# Mutating an antibody against a DnaA N-terminal domain

The binder covers a mostly helical surface of its target, a DnaA N-terminal domain-containing protein from Actinomycetota. The site mixes charged and hydrophobic side chains and extends onto loops and a strand.

Target sequence: MGLDLLTLKAQWNDVLDCLERKDRIAWMAFFDARLASFDGTVLFLDYSDARKFGSSHEYQQARISHLTALKESMTEVLGENIEIQEIA

Starting antibody Fv: VH: QVQLVQSGAEVKKPGASVKVSCKASGYTFTDYTYHWVRQAPGQGLEWMGYISFGEERIKYNEKFKGKATMTSDTSASTAYMELSSLRSDDTAVYYCARSLKPGMYLDYWGQGTTVTVSS VL: DIVMTQSPSTLSASVGDRVTITCKASQSILKFLAWYQQKPGKAPKLLISDASSLESGVPSRFSGSGSGTEFTLTISSLQPDDFATYFCQQNYSSPYTFGQGTKLEIK

In silico complex, binder last:
Amino acid sequence: MGLDLLTLKAQWNDVLDCLERKDRIAWMAFFDARLASFDGTVLFLDYSDARKFGSSHEYQQARISHLTALKESMTEVLGENIEIQEIA
Amino acid sequence: QVQLVQSGAEVKKPGASVKVSCKASGYTFTDYTYHWVRQAPGQGLEWMGYISFGEERIKYNEKFKGKATMTSDTSASTAYMELSSLRSDDTAVYYCARSLKPGMYLDYWGQGTTVTVSS
Amino acid sequence: DIVMTQSPSTLSASVGDRVTITCKASQSILKFLAWYQQKPGKAPKLLISDASSLESGVPSRFSGSGSGTEFTLTISSLQPDDFATYFCQQNYSSPYTFGQGTKLEIK
């Protein structure tokens, strides 16, 4: 409640740990995300480092398919329902 | 080409600390994750944790929280593990090893560092 | 924690034998399993990743199989260089635990 980007970054490892336990494939797809910005409702993730998993294009569809697991992990750790969008 | 070269053997007294280094060469240091694995004399392998990059992220096996501290110096392409408050049952060989991602297999290992804790 | 149980703990065999080592996981790890070889005084060496993928430079007499909870490492014709201790490791969920090891000894 009252989350800002700094708090999200401080808890992000806990979110990723929860995701690993819940959905190993989703965890692999989201592990390298940079938390770019948060507007109070939407958290924007950045995957611009193309060397991760070879190419970010190769894993973008996996991220779309597994977004629910990430959102569930965020709710479990943060207690809030936060929307996710990917930036370029 | 790919090499992980660890610091030399250490003999310590109980209560001391030790810092083991793992210097990488032959590739870009920050593209990989570095794990620490211990092997007590005549025993199997125990995973202790990893340090990864991008955003620096450290994960400890709960068994070693408070005992081990993992750090790095990216300008020196070196990973470190410090063991504090040493006891005789900390006597082991400590390996560093790398993986591309944290949840991946360990494709290259350092030669190991023997830490002996004795009165 | 996912417990990895290897069997047998010690295996005596002769050069030329076909040997099989089993690794069982306490829960499904899909195919996220690796096999390592360790000789006395040396670091472990990766043999097989993802249950069945042979690492570059590893002799073709080594093979791996399995998924879910049960995995095997097979050496089709044992050579003198193969007498070592073998470990499996799951890389499905942290902590990334190892099996207890299987010591392969000359008969």

Every structure and binding change here comes from computation on predicted interfaces, with nothing measured. Binder residues are marked VH or VL, and numbering is sequential along each chain. Each step is compared with the baseline, the best design so far.

## Step 1: VL Ser93→Leu

Problem: VL Ser93 only grazes target Glu20. Is leucine expected to increase affinity?

Solution: Yes, a large increase is expected. Leucine rests against target Glu20 and Arg21, probably covering the nonpolar stems of these charged side chains, and VH Met104 gains contact with target Met28. This becomes the baseline.

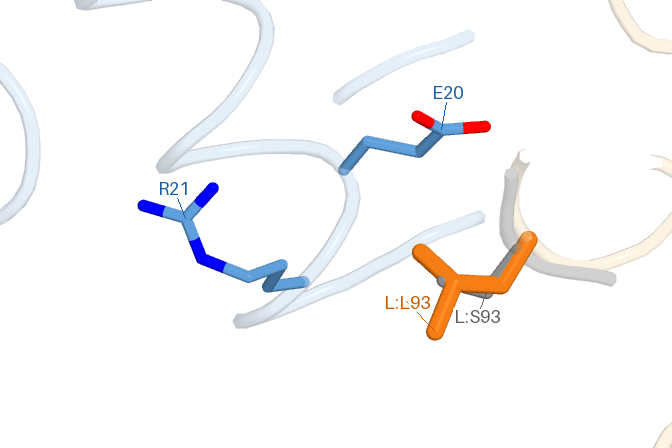
VL Ser93→Leu beside target Glu20 and Arg21, with the old side chain gray, the new one orange and target residues blue. These views use one predicted model apiece and draw its polar contacts as dashes; a bond that most other predictions lack is treated as absent in the text.

## Step 2: VH Arg57→Gly, VL Leu93→Gln and VL Tyr96→Ser

Problem: VH Arg57 hydrogen-bonds to target Asn13 and touches target Leu16. VL Leu93 covers target Glu20 and Arg21, and VL Tyr96 hydrogen-bonds to that glutamate. In what direction, if any, would glycine, glutamine and serine, respectively, move binding?

Solution: Sharply downward, in the prediction. No reliable pose emerges, and no single mutation can be blamed. The baseline stands.

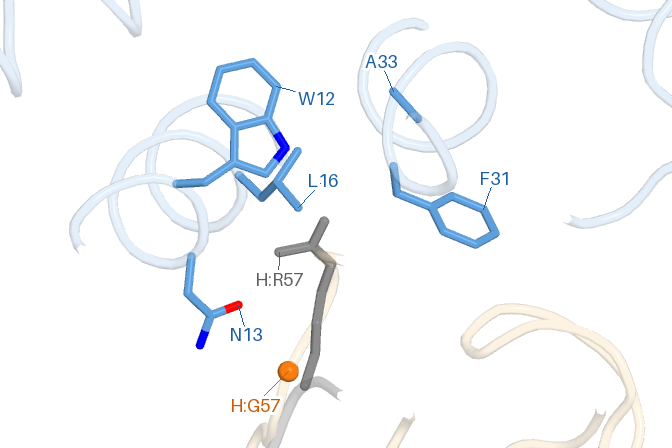
VH Arg57→Gly with target Trp12, Asn13, Leu16, Phe31 and Ala33.

## Step 3: VH Arg57→Thr

Problem: VH Arg57 reaches target Asn13 and Leu16. In which direction does threonine push binding?

Solution: Predicted binding falls, so arginine stays. Threonine touches target Asn13 but seems too short to keep the hydrogen bond or reach target Leu16. New contacts from VH Glu55 to target Trp12 and Leu35 do not compensate.

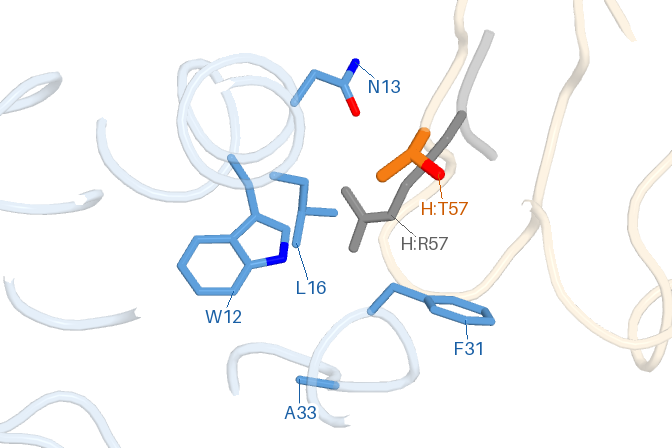
VH Arg57→Thr with target Trp12, Asn13, Leu16, Phe31 and Ala33.

## Step 4: VL Ser94→Asp

Problem: VL Ser94 hydrogen-bonds to target Glu20 through both backbone and side chain. What happens to binding with aspartate here?

Solution: Modelled binding deteriorates. The backbone bond survives, but the new negative charge lies near target Asp17 and Glu20, which probably repel it. Packing also slips between VH Lys59 and target Asp17, and between VH Met104 and target Met28. Serine stays.

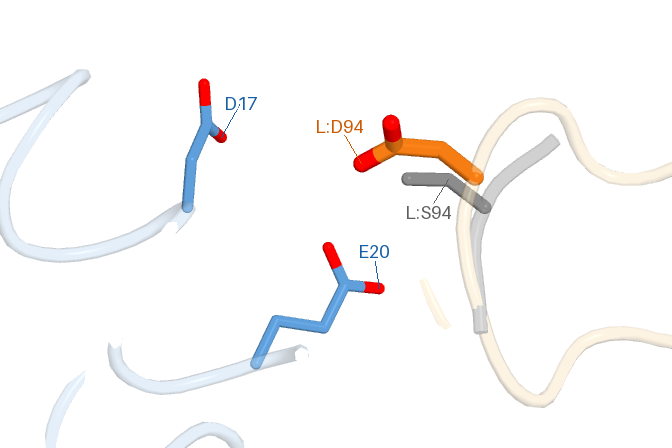
VL Ser94→Asp with target Asp17 and Glu20.

## Step 5: VH Lys59→Tyr

Problem: VH Lys59 lies against target Asp17 in a salt bridge. Is tyrosine expected to increase affinity?

Solution: No; a large decrease is expected. Tyrosine hydrogen-bonds to target Arg21 instead. Losing the charge pair likely outweighs this and other gains, including a salt bridge from VH Asp31 to target Lys52. Lysine stays.

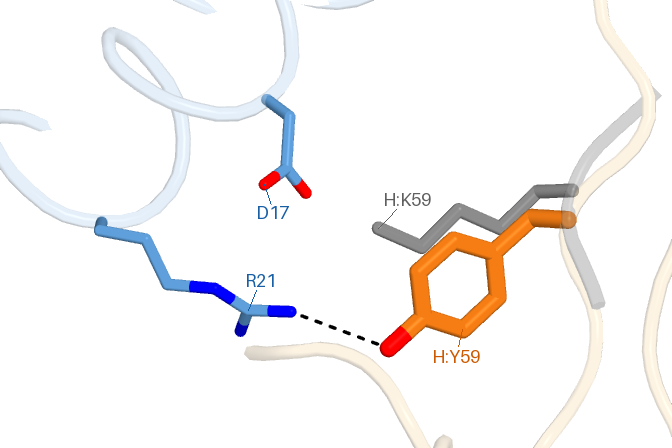
VH Lys59→Tyr with target Asp17 and Arg21.

## Step 6: VH Tyr32→Phe

Problem: VH Tyr32 just brushes target Lys52. Which way, if at all, would phenylalanine move binding?

Solution: Predicted binding stays about level. Phenylalanine makes no consistent target contact, suggesting that the lost hydroxyl contributes little. The baseline is unchanged.

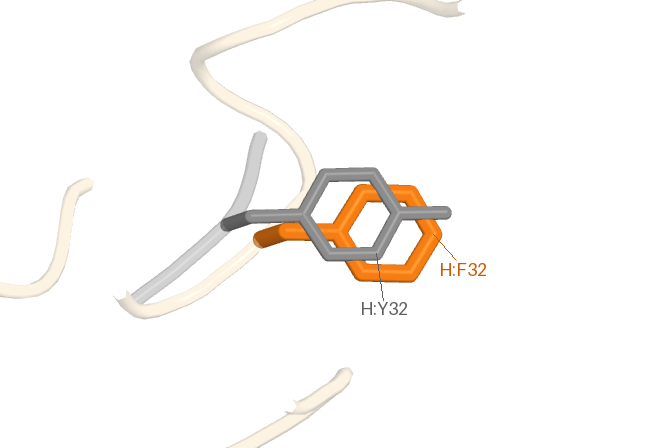
VH Tyr32→Phe, with no target residue close enough to draw.

## Step 7: VH Lys101→Pro, VH Pro102→Gly and VL Asn91→Asp

Problem: VH Lys101 forms a salt bridge with target Asp32 and touches target Met28, Phe53 and the like-charged Lys52. VH Pro102 meets target Trp27 and Phe31, while the VL Asn91 backbone hydrogen-bonds to target Arg24. In which direction do proline, glycine and aspartate, respectively, push binding?

Solution: Upward, by prediction, and all three enter the baseline. VH Pro101 meets target Phe31, the backbones of VH Gly102 and VL Asp91 bond to target Arg24, and VH Phe53 settles against target Phe31 and Asp32. Relieving repulsion between the lysines may help, as may an acid near the arginine, but the contributions cannot be separated.

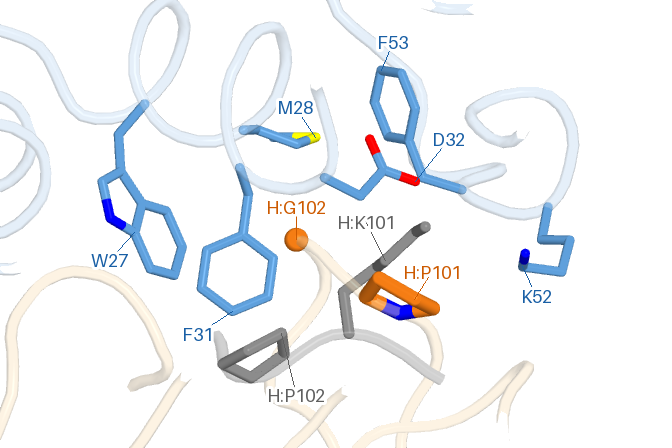
VH Lys101→Pro and Pro102→Gly with target Trp27, Met28, Phe31, Asp32, Lys52 and Phe53.

## Step 8: VH Ser52→Asn

Problem: VH Ser52 has only marginal contact with target Phe31. What happens to binding with asparagine here?

Solution: Computed binding stays roughly level. Asparagine leans on target Phe31 while VH Phe53 loses contact with that ring, perhaps an even trade. Serine is retained.

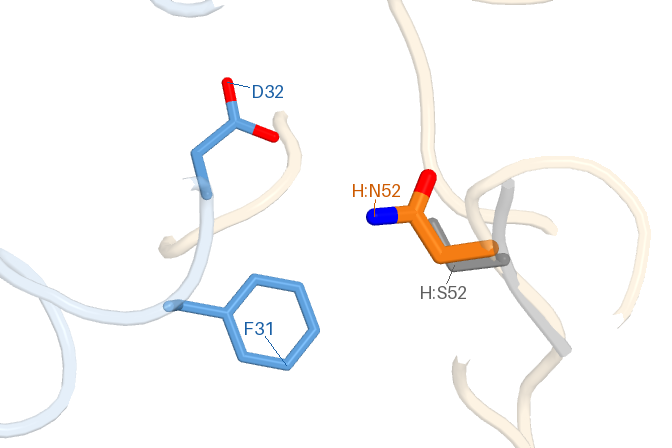
VH Ser52→Asn with target Phe31 and Asp32.

## Step 9: VH Arg57→Gly

Problem: VH Arg57 now touches target Leu16 and Phe31 and hydrogen-bonds to the target backbone at Phe31 and Ala33. Is glycine expected to increase affinity?

Solution: No; little change is expected, and arginine stays. Glycine makes no lasting contact, but VH Glu55 gains a salt bridge to target Lys9 and packing with target Trp12, possibly offsetting the loss. Threonine's poorer result in step 3 comes from another baseline, so context may matter.

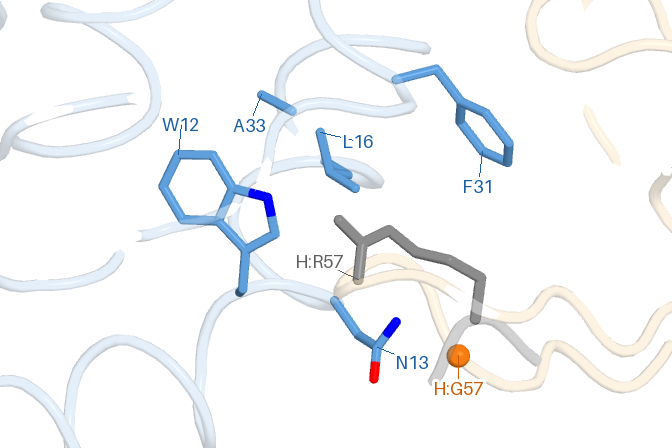
VH Arg57→Gly with target Trp12, Asn13, Leu16, Phe31 and Ala33.

## Step 10: VH Gly102→Glu

Problem: The VH Gly102 backbone hydrogen-bonds to target Arg24. In what direction, if any, would glutamate move binding?

Solution: It is predicted to stay about where it is. The backbone bond goes, but glutamate contacts target Phe53 and VL Asp91 forms a salt bridge with target Arg24, which may balance the loss. Glycine stays.

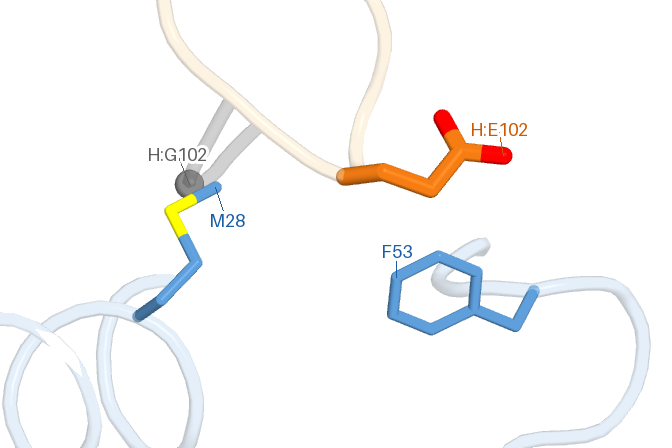
VH Gly102→Glu with target Met28 and Phe53, the old binder laid onto the new pose.

## Step 11: VL Ser94→Glu

Problem: VL Ser94 holds target Glu20 by backbone and hydroxyl. In which direction does glutamate push binding?

Solution: Downward, as modelled. Those hydrogen bonds vanish, and the acid sits near target Asp17 and Glu20, suggesting the same repulsion as with aspartate. The baseline stands.

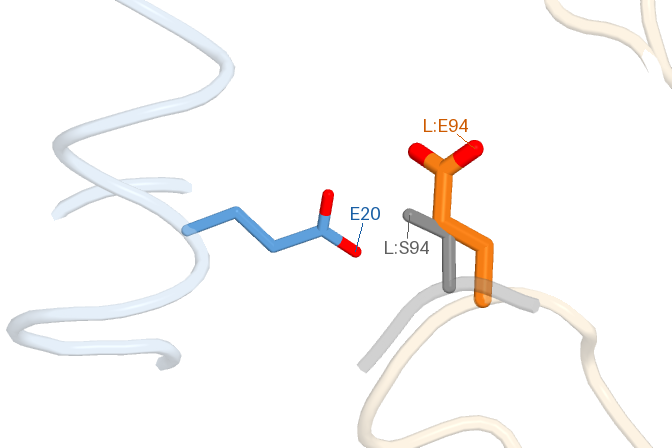
VL Ser94→Glu with target Glu20.

## Step 12: VL Ser94→Asn

Problem: VL Ser94 donates hydrogen bonds to target Glu20. What happens to binding when the binder carries asparagine instead?

Solution: Binding is predicted to weaken, so serine stays. Asparagine is neutral and keeps the hydrogen bonds, so the contacts do not explain the drop. Size may matter here as well as charge.

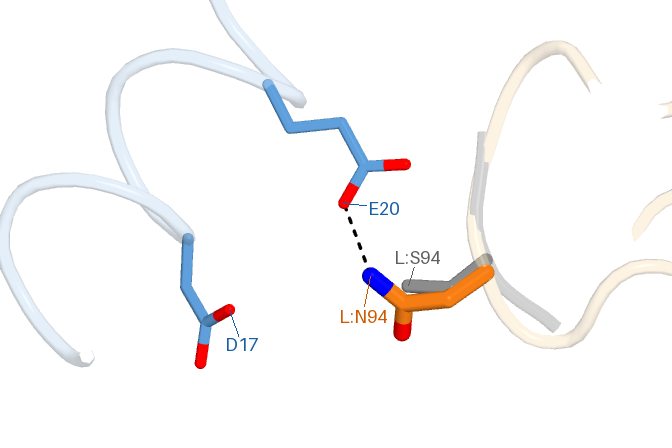
VL Ser94→Asn with target Asp17 and Glu20.

## Step 13: VL Leu30→Arg

Problem: VL Leu30 skims target Ile25. Is arginine expected to increase affinity?

Solution: No; essentially no change is expected. Arginine's contact with the isoleucine is similarly faint, suggesting a tolerant rim position. Leucine is retained.

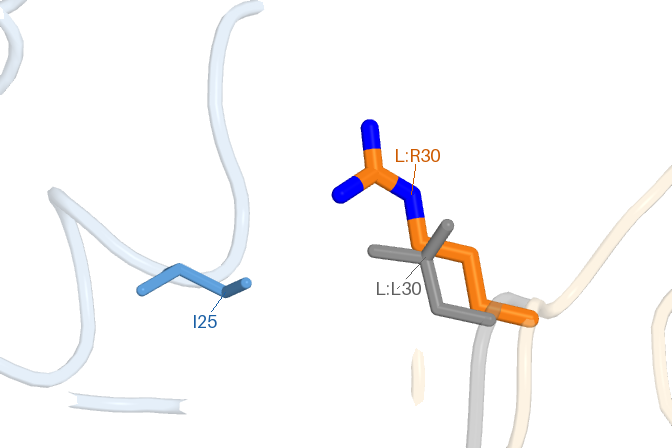
VL Leu30→Arg with target Ile25.

## Step 14: VH Gly102→Lys

Problem: VH Gly102 meets target Arg24 through a backbone hydrogen bond. Which way, if at all, would lysine move binding?

Solution: Neither way appreciably, in the prediction. Lysine loses that bond and only grazes target Met28, Phe53 and Tyr59, while VL Asp91 again pairs with target Arg24. Opposite charges fare alike, so charge here seems unimportant. Glycine stays.

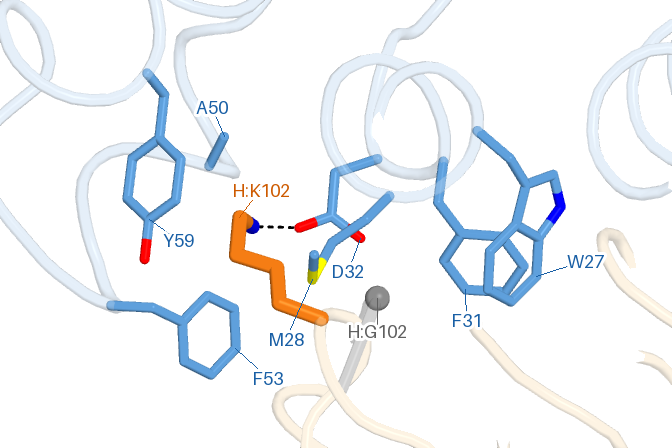
VH Gly102→Lys with target Trp27, Met28, Phe31, Asp32, Ala50, Phe53 and Tyr59.

## Step 15: VH Pro101→Gly

Problem: VH Pro101 rests on target Phe31. In which direction does glycine push binding?

Solution: Predicted binding rises, giving a new baseline. Glycine scarcely reaches target Phe31 and Asp32, but VH Glu55 gains a salt bridge to target Lys9, and VH Phe53 trades its packing for a backbone hydrogen bond to target Arg34. A more flexible backbone may let the neighboring loop settle better.

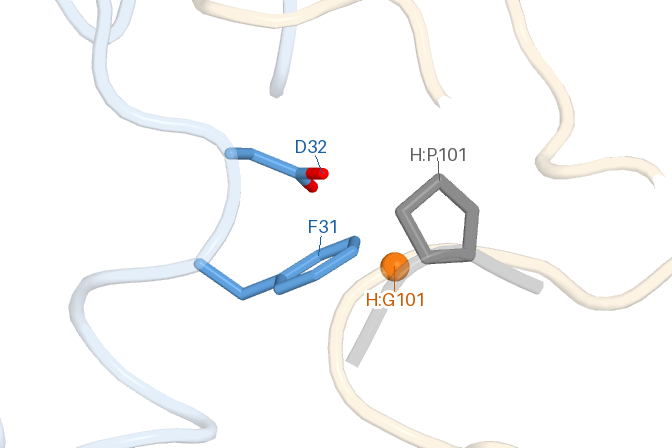
VH Pro101→Gly with target Phe31 and Asp32.

## Step 16: VH Glu55→Asp

Problem: VH Glu55 lies against target Lys9, Trp12, Arg34 and Leu35, pairing with the lysine's charge and hydrogen-bonding to the leucine's backbone. What happens to binding with aspartate here?

Solution: Computed binding deteriorates. Aspartate keeps the polar interactions but loses the packing, and VH Phe53 loses its bond to target Arg34. Glutamate's extra methylene appears to matter, and the baseline keeps it.

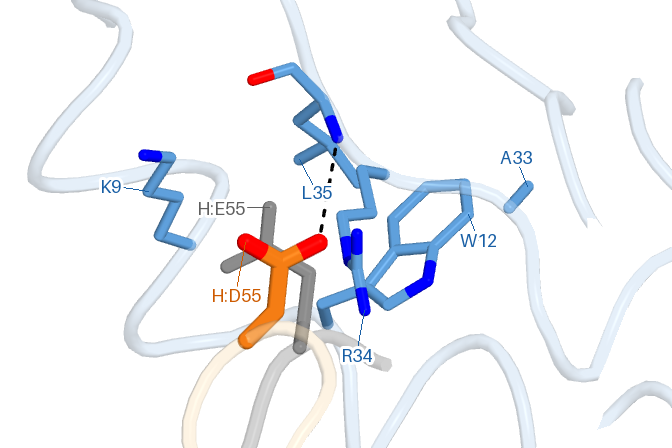
VH Glu55→Asp with target Lys9, Trp12, Ala33, Arg34 and Leu35.

## Step 17: VL Asp91→Glu, Leu93→Gly and Ser94→Tyr

Problem: VL Asp91 holds target Arg24 by salt bridge and backbone bond. VL Leu93 covers target Glu20 and Arg21, and VL Ser94 bonds to target Glu20. Are glutamate, glycine and tyrosine, respectively, expected to increase affinity?

Solution: No; a large decrease is expected, and the baseline stands. The binder cannot be placed reliably, so its contacts are unknown. Earlier steps suggest that removing leucine and enlarging serine could each hurt, but this step isolates neither.

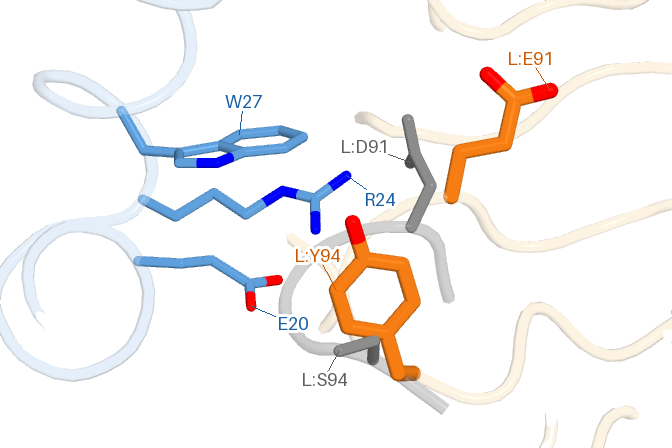
VL Ser94→Tyr and Asp91→Glu with target Glu20, Arg24 and Trp27.

## Step 18: VH Gly102→Met

Problem: VH Gly102, now beside another glycine, still bonds to target Arg24. In what direction, if any, would methionine move binding?

Solution: Downward, by prediction, so glycine stays. Methionine keeps the backbone bond and contacts target Met28 and Tyr59. However, VH Phe53 loses its bond to target Arg34, and VH Glu55 its packing with target Lys9 and Trp12. Since glutamate and lysine are tolerated beside proline, bulk may be costly only in this baseline's pose.

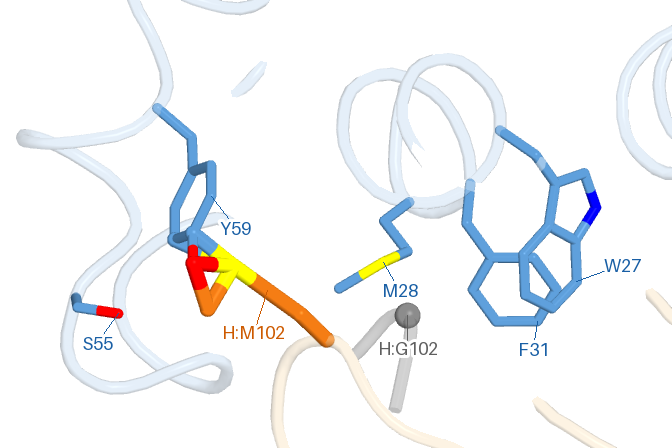
VH Gly102→Met with target Trp27, Met28, Phe31, Ser55 and Tyr59.

## The resulting design

The best design carries VH Lys101→Gly and Pro102→Gly with VL Asn91→Asp and Ser93→Leu. Its predicted binding is far better than the start's, with moderate confidence in the modelled interface.

Final sequence: VH: QVQLVQSGAEVKKPGASVKVSCKASGYTFTDYTYHWVRQAPGQGLEWMGYISFGEERIKYNEKFKGKATMTSDTSASTAYMELSSLRSDDTAVYYCARSLGGGMYLDYWGQGTTVTVSS VL: DIVMTQSPSTLSASVGDRVTITCKASQSILKFLAWYQQKPGKAPKLLISDASSLESGVPSRFSGSGSGTEFTLTISSLQPDDFATYFCQQDYLSPYTFGQGTKLEIK

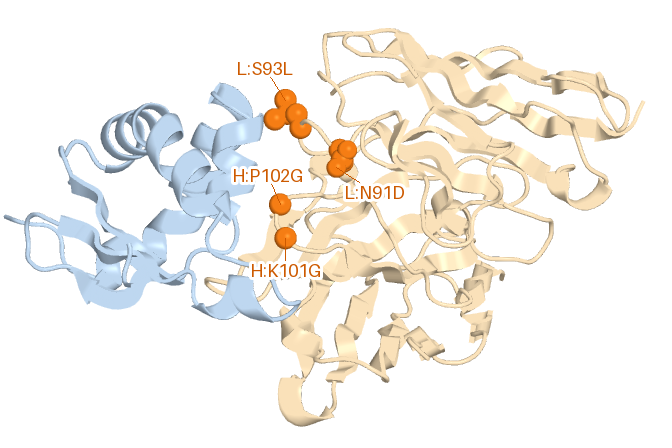
The final complex, target pale blue and binder pale orange, with side chains that differ from the start as orange spheres.

## What this target wants

Around target Asp17, Glu20 and Arg21, the predictions favor a positive VH Lys59, a hydrophobic VL Leu93 and a small, neutral hydrogen-bond donor in VL Ser94. Near target Lys9 and Trp12, they favor VH Glu55, an acid long enough to pack as well as pair.

Target Arg24 is held by the backbones of VH Gly102, VL Asp91 and VL Tyr92, plus the aspartate's charge, whose separate benefit is untested. Glycine is preferred to proline at VH position 101, and no replacement improves on VH Gly102. The value of VH Arg57 seems to depend on context.

The predictions argue against acids or larger residues at VL position 94, a shorter acid at VH position 55, and giving up the VH Lys59 salt bridge. They also caution against adding local packing at the expense of contacts in another loop.